Engineer: How does a binder cover exposed aromatic side chains when charged groups, mostly positive, surround them? That is the problem at this site on a bAvd-like domain-containing protein from Halomonadaceae.

Target: MKEAPKRVQPLAIVERYDQAVAYLYPIIQNIPRRHGRYRDKLLDALFAVPGLIYTAAKSNQVSRIYHADAALAELRWLLRFAAAPAQKLITTHQHETASIHLAEVGKMVGAWINAKR

Starting minibinder: MTFEEKLKAFVEKYRNSDNKVLELGALALELALEAESEEQAREIIKQFKENHREFIKSEGREPTAEDKGAYELIDLL

Structure prediction before any mutation:
């Protein structure tokens, strides 16, 4: 039986995002130690998003939802650059799959922004 | 300064920058410092600029003056 969240929209977004984390976390952890700075930046970006969503939900300010959206955009860029041919820290397939997950989350965040406008 | 010394100086100066392009550029240059060759390092730097420009366009915006200034600093490497 699924828990009945009080703020369905923010909880639903975080629940969807957890699927992206489950996919990305082991992939990011496999980035070689010599690239540990980039790996750590990716991990920080990956785990920053839920806190920003909860902060936005508590504040009831649309500007805070935009901050969560900006954090998603940064994560998407970091993954895109990680997949670029010169460094290829993750595969093209991994980037494409992650992009599907993050696009779904981004659509939910966008709907949240539109609801608050 | 040598190419490597320029990269290290850039990283030290900008890794904690409030300018997002410079901060991410510093991150990219850390990858370039671990490249197998100077040729690969220069390709990583080129890909940073190309990918960042393409990404902001895909997000629906154009480079700001601040972004362009950051790109110019990277071009000096």
């Amino acid at each position: 039986m699924k828990e009945a969240p009080k703020r369905v929209q923010p909880l639903a977004i975080v629940e969807r995002y957890d699927q992206a984390v489950a996919y990305l976390y082991p992939i990011i952890q496999n980035i070689p130690r010599r690239h540990g700075r980039y790996r750590d930046k990716l991990l920080d970006a990956l785990f920053a998003v839920p806190g920003l969503i909860y902060t936005a939900a508590k504040s009831n300010q649309v500007s805070r939802i935009y901050h969560a959206d900006a954090a998603l955009a940064e994560l998407r860029w970091l993954l895109r650059f990680a997949a670029a041919p010169a460094q290829k820290l993750i595969t093209t397939h991994q980037h494409e799959t992650a992009s599907i997950h993050l696009a779904e989350v981004g659509k939910m965040v966008g709907a949240w922004i539109n609801a608050k406008r | 300064m040598t190419f490597e010394e320029k990269l290290k100086a850039f990283v030290e100066k900008y890794r904690n920058s409030d300018n997002k392009v410079l901060e991410l550029g510093a991150l990219a240059l850390e990858l370039a410092l671990e490249a197998e060759s100077e040729e690969q390092a220069r390709e990583i730097i080129k890909q940073f600029k190309e990918n960042h420009r393409e990404f902001i366009k895909s997000e629906g915006r154009e480079p700001t003056a601040e972004d362009k200034g950051a790109y110019e600093l990277i071009d000096l490497l």

Analyst: All structures and outcomes here are computed, not measured. Binder helices 2 and 3 cover target Y38, W77 and F81, with salt bridges around them. Each candidate is compared with the parent, the best design so far.

Engineer: What does L24I do in binder helix 2?

Analyst: It ranks far lower. Both side chains touch target W77, but binder E23 loses its salt bridge to target K41. Isoleucine branches close to the backbone, which may disturb the helix's fit.

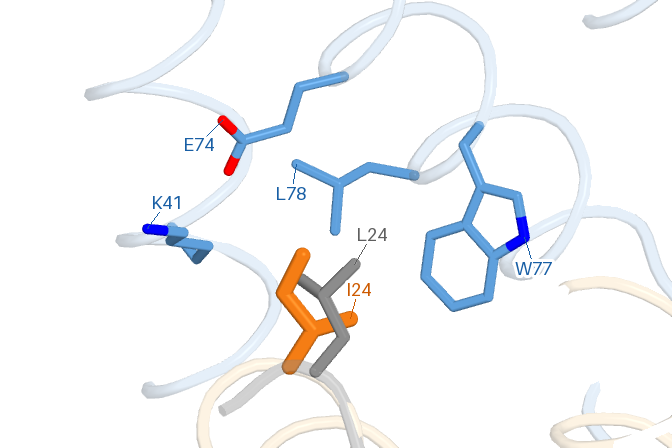
L24I beside target K41, E74, W77 and L78, with the old side chain gray, the new orange and target residues blue. These views use one predicted model apiece and draw its polar contacts as dashes; a bond that most other predictions lack is treated as absent in the text.

Engineer: And Q40N, F48D and E59L in helix 3?

Analyst: Predicted binding is reduced. N40 preserves a hydrogen bond to the backbone of target A86. However, D48 loses target W77 while keeping F81, and L59 gives up a salt bridge to target R76. Either loss could matter.

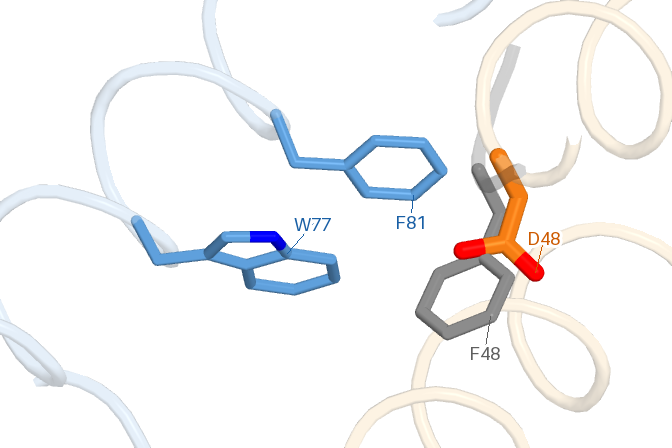
F48D beside target W77 and F81.

Engineer: What about H52W, also in helix 3?

Analyst: It outperforms the parent in silico and replaces it. Histidine only grazes target W77, whereas tryptophan rests against it, plausibly burying more nonpolar surface.

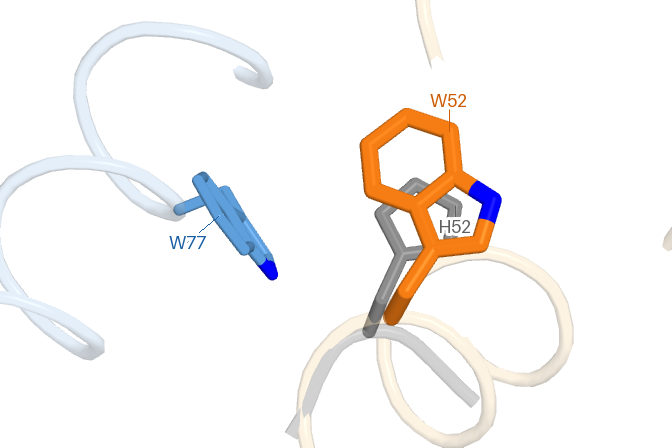
H52W beside target W77.

Engineer: How do E43I, F48V and N51V fare on that helix?

Analyst: They are predicted to be severely damaging. In the parent, E43 touches target A86, F48 and N51 both meet target W77 and F81, and N51 hydrogen-bonds to target R80. The candidate cannot be placed reliably, so lost aromatic packing and hydrogen bonding are only possible explanations.

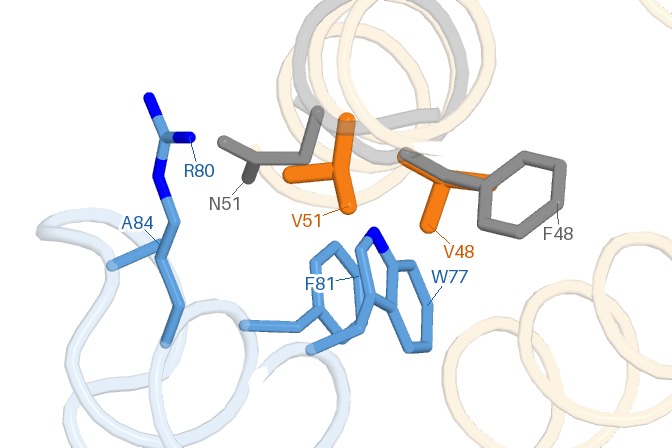
N51V and F48V laid onto the parent's pose near target W77, R80, F81 and A84.

Engineer: Suppose Q47N shortens an amide side chain in helix 3?

Analyst: Predicted binding is unchanged, so the parent stays. Q47 touches target A86 and hydrogen-bonds to its backbone, while N47 bonds to target Q87 instead, apparently an even trade.

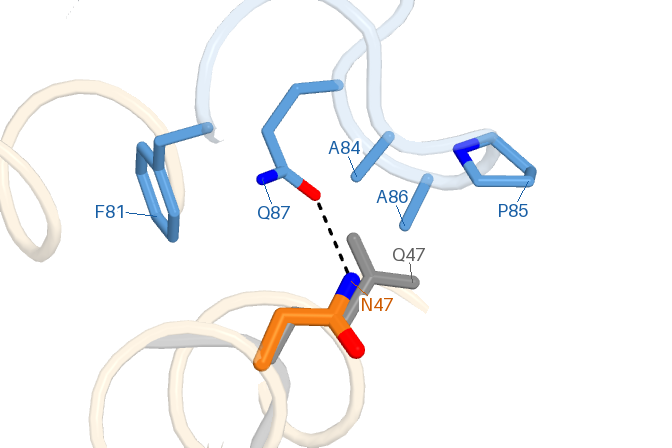
Q47N near target F81, A84, A86 and Q87.

Engineer: And Y71F in helix 4?

Analyst: It is predicted to be tolerated, but isn't kept. With or without its hydroxyl, the ring makes no lasting target contact.

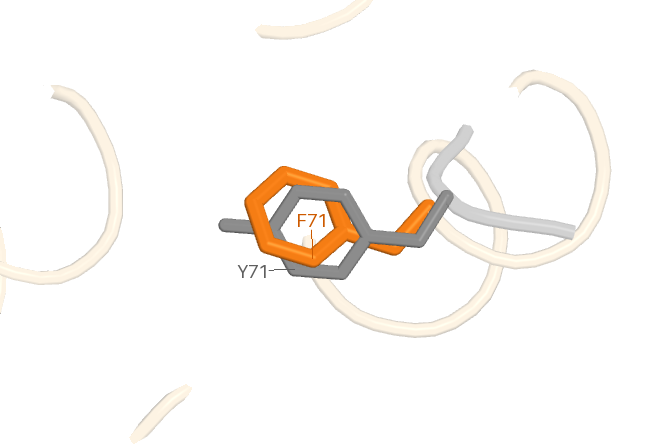
Y71F, with no target residue close enough to draw.

Engineer: What about D18P, in a binder loop?

Analyst: It ranks level with the parent, which stays. Neither residue engages the target steadily. Binder E54 loses its salt bridge to target R80, suggesting that pair is dispensable.

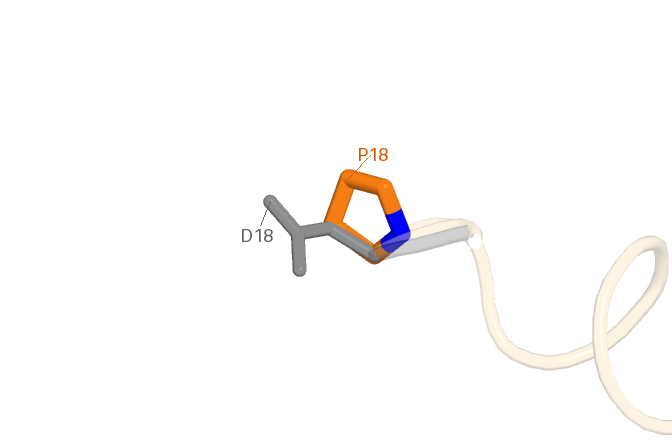
D18P, with no target residue nearby.

Engineer: What happens with Q47N, W52H and Y71F together?

Analyst: The combination is predicted to strengthen binding and becomes the parent. N47 leaves target A86, lies against target F81 and A84, and hydrogen-bonds to target Q87. The restored H52 replaces tryptophan's packing with a hydrogen bond to target W77, and binder N51 gains packing against target R80. These polar groups may fit better jointly. Q47N and Y71F were each neutral alongside W52, and no single swap can take the credit.

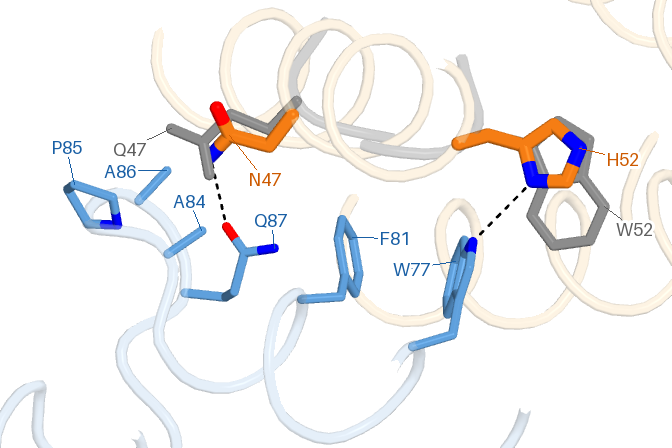
Q47N and W52H near target W77, F81, A84 and Q87.

Engineer: From there, K20R in helix 2, with N47Q and N51H?

Analyst: That candidate underperforms in silico. R20 retains the salt bridge to target E74 and stays near the like charge of target K41. Q47 returns to target A86, abandoning F81, A84 and Q87. H51 packs much as asparagine did but loses the hydrogen bond to target R80. The short amides may suit this surface better.

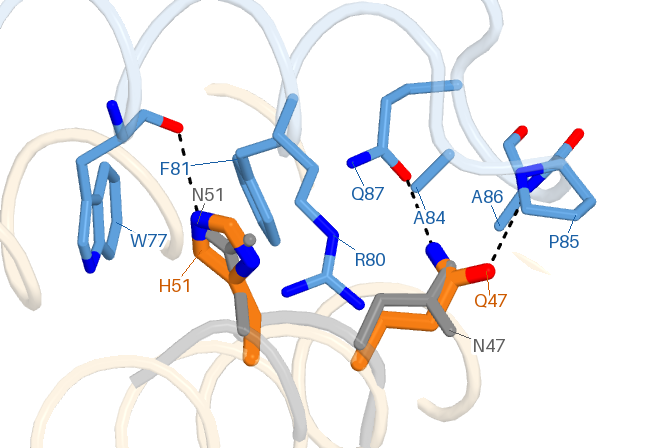
N51H and N47Q near target W77, R80, F81 and A86.

Engineer: How about E34S in helix 2, with N47Y and F48W?

Analyst: Together they are predicted to weaken binding. Position 34 only skims target R34 and H35 either way. W48 still meets target W77 and F81, and Y47 keeps target F81 and A84 but loses the Q87 hydrogen bond. Binder E43 also leaves target A86, so larger rings may compromise the fit along that target loop.

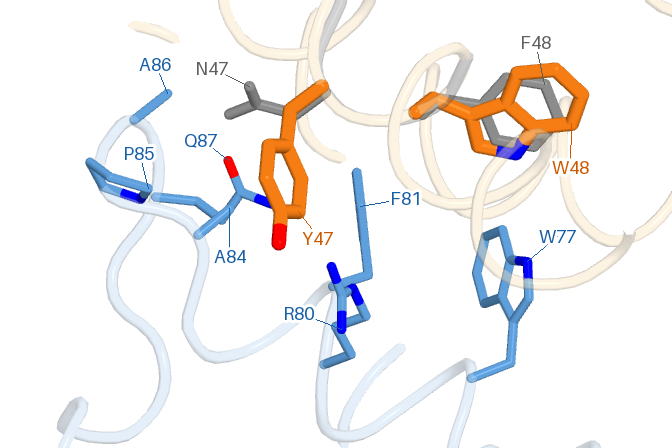
N47Y and F48W near target W77, F81, A84 and Q87.

Engineer: What does L24F do?

Analyst: Predicted binding holds steady, and leucine stays. Phenylalanine reaches beyond target W77 to K41, E74 and L78. The contacts don't explain why that brings no gain, but beside L24I, it suggests that shape matters more than size here.

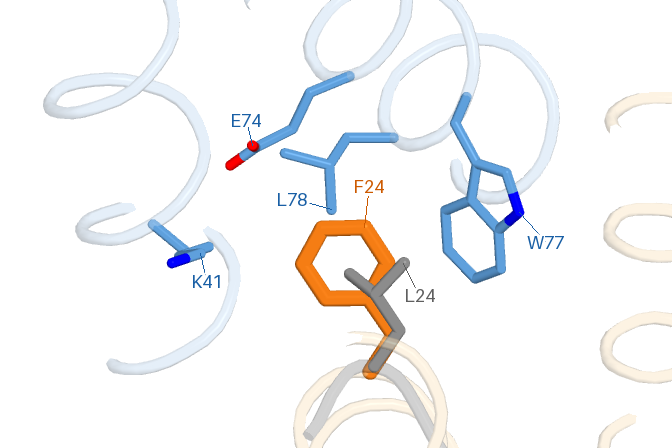
L24F beside target K41, E74, W77 and L78.

Engineer: And A28S, Q40E and E54M, across helices 2 and 3?

Analyst: They rank about the same and aren't carried forward. S28 still touches target F81, and M54 target R80, while E40 loses the backbone hydrogen bond to target A86. Binder K20 and E23 lose their salt bridges, perhaps offset by new packing of binder L31 on target Q87 and binder I44 on target F81.

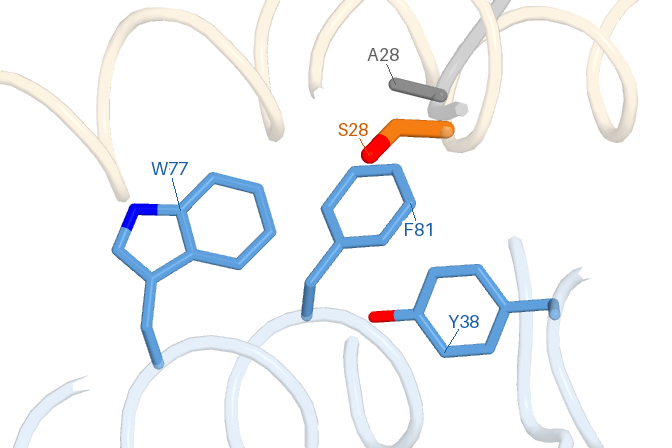
A28S beside target Y38, W77 and F81.

Engineer: What about L31I in helix 2?

Analyst: The swap is predicted to be tolerated, without displacing the parent. Isoleucine keeps target H35 and Y38 but loses F81 and L89. Binder I44 picks up target F81, and binder R15 gains a backbone hydrogen bond to target R37, possibly compensating.

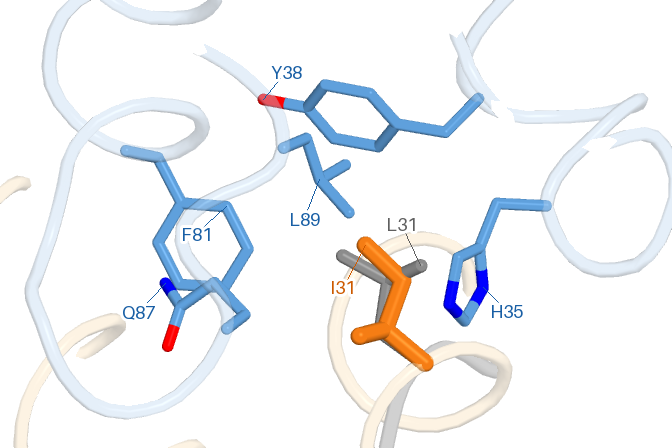
L31I near target H35, Y38, F81 and L89.

Engineer: How do the loop swap R15Q and the helix swaps E23D and I44D fare?

Analyst: Predicted binding is sharply reduced, with no dependable placement of the binder. In the parent, R15 sits near positive target R37, E23 pairs with target K41, and I44 touches target A86. A shorter acid or a charge at a nonpolar contact could be responsible, but the effects can't be separated.

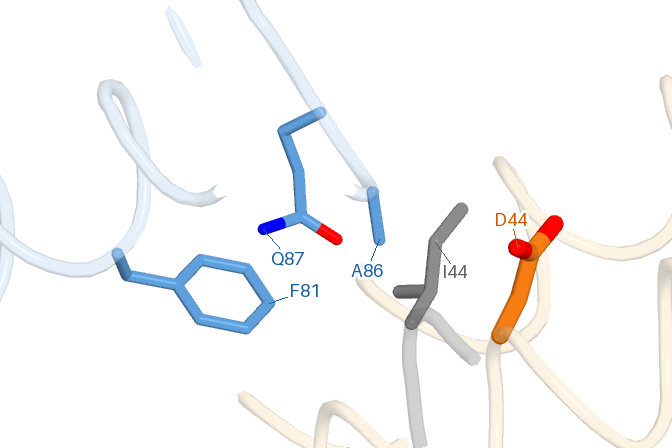
I44D near target F81, A86 and Q87.

Engineer: And E50D in helix 3?

Analyst: Its rank is essentially unchanged, so glutamate stays. Either acid merely brushes target R80, which probably makes length unimportant.

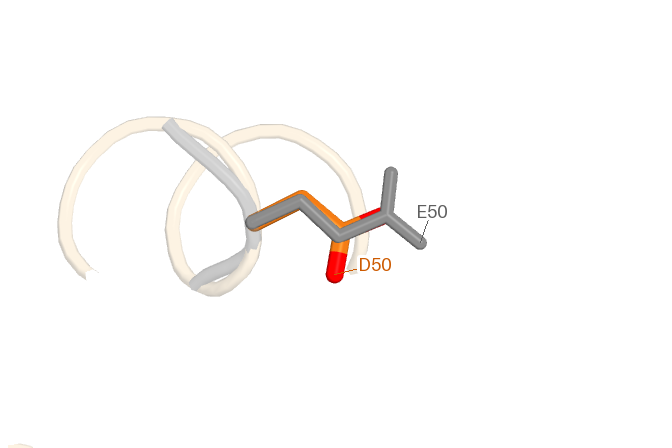
E50D, with no target residue close enough to show.

Engineer: What about L27Y and E30D in helix 2, with E50P?

Analyst: This candidate ranks lower. Y27 retains target R37, Y38 and K41, and D30 keeps the salt bridge to target R37. P50 has no steady contact, and nearby binder N47 loses target F81, A84 and Q87. Proline may distort helix 3, though its effect isn't isolated.

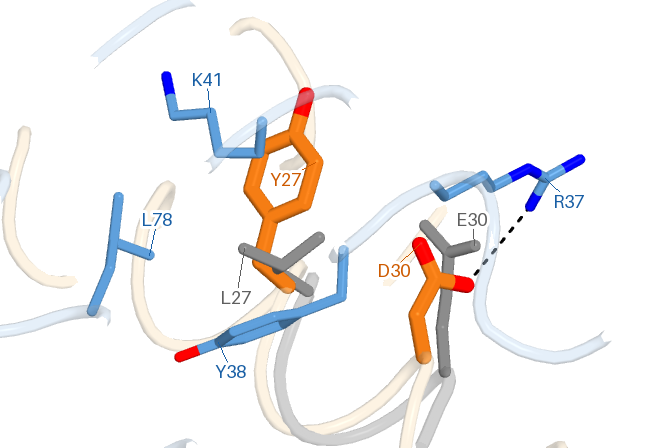
L27Y and E30D near target R37, Y38, K41 and L78.

Engineer: Which design is best overall?

Analyst: The one carrying Q47N and Y71F, with position 52 back at histidine. It ranks far higher than the start.

Final sequence: MTFEEKLKAFVEKYRNSDNKVLELGALALELALEAESEEQAREIIKNFKENHREFIKSEGREPTAEDKGAFELIDLL

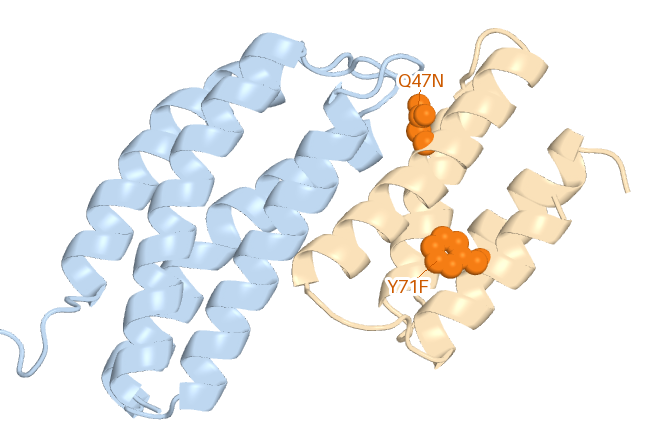
The final complex, with the target pale blue, the binder pale orange, and N47 and F71 as orange spheres.

Engineer: So what does this target want from a binder?

Analyst: The predictions favor a nonpolar core, with binder L24, L27, L31, F48 and F55 covering target Y38, W77 and F81. Beside it, they favor compact hydrogen-bonding groups: N47 for target Q87, N51 for target R80 and W77, and H52 for target W77. That support is for the combination, since tryptophan ranks higher at 52 in the starting background. Binder K20, E23 and E30 complement target E74, K41 and R37, although the first two bridges appear expendable.

The predictions argue most directly against isoleucine at 24. Less certainly, because the swaps came in groups, they disfavor replacing F48 or N51, aspartate at 44, and proline within helix 3. Extra contacts alone don't ensure better predicted binding.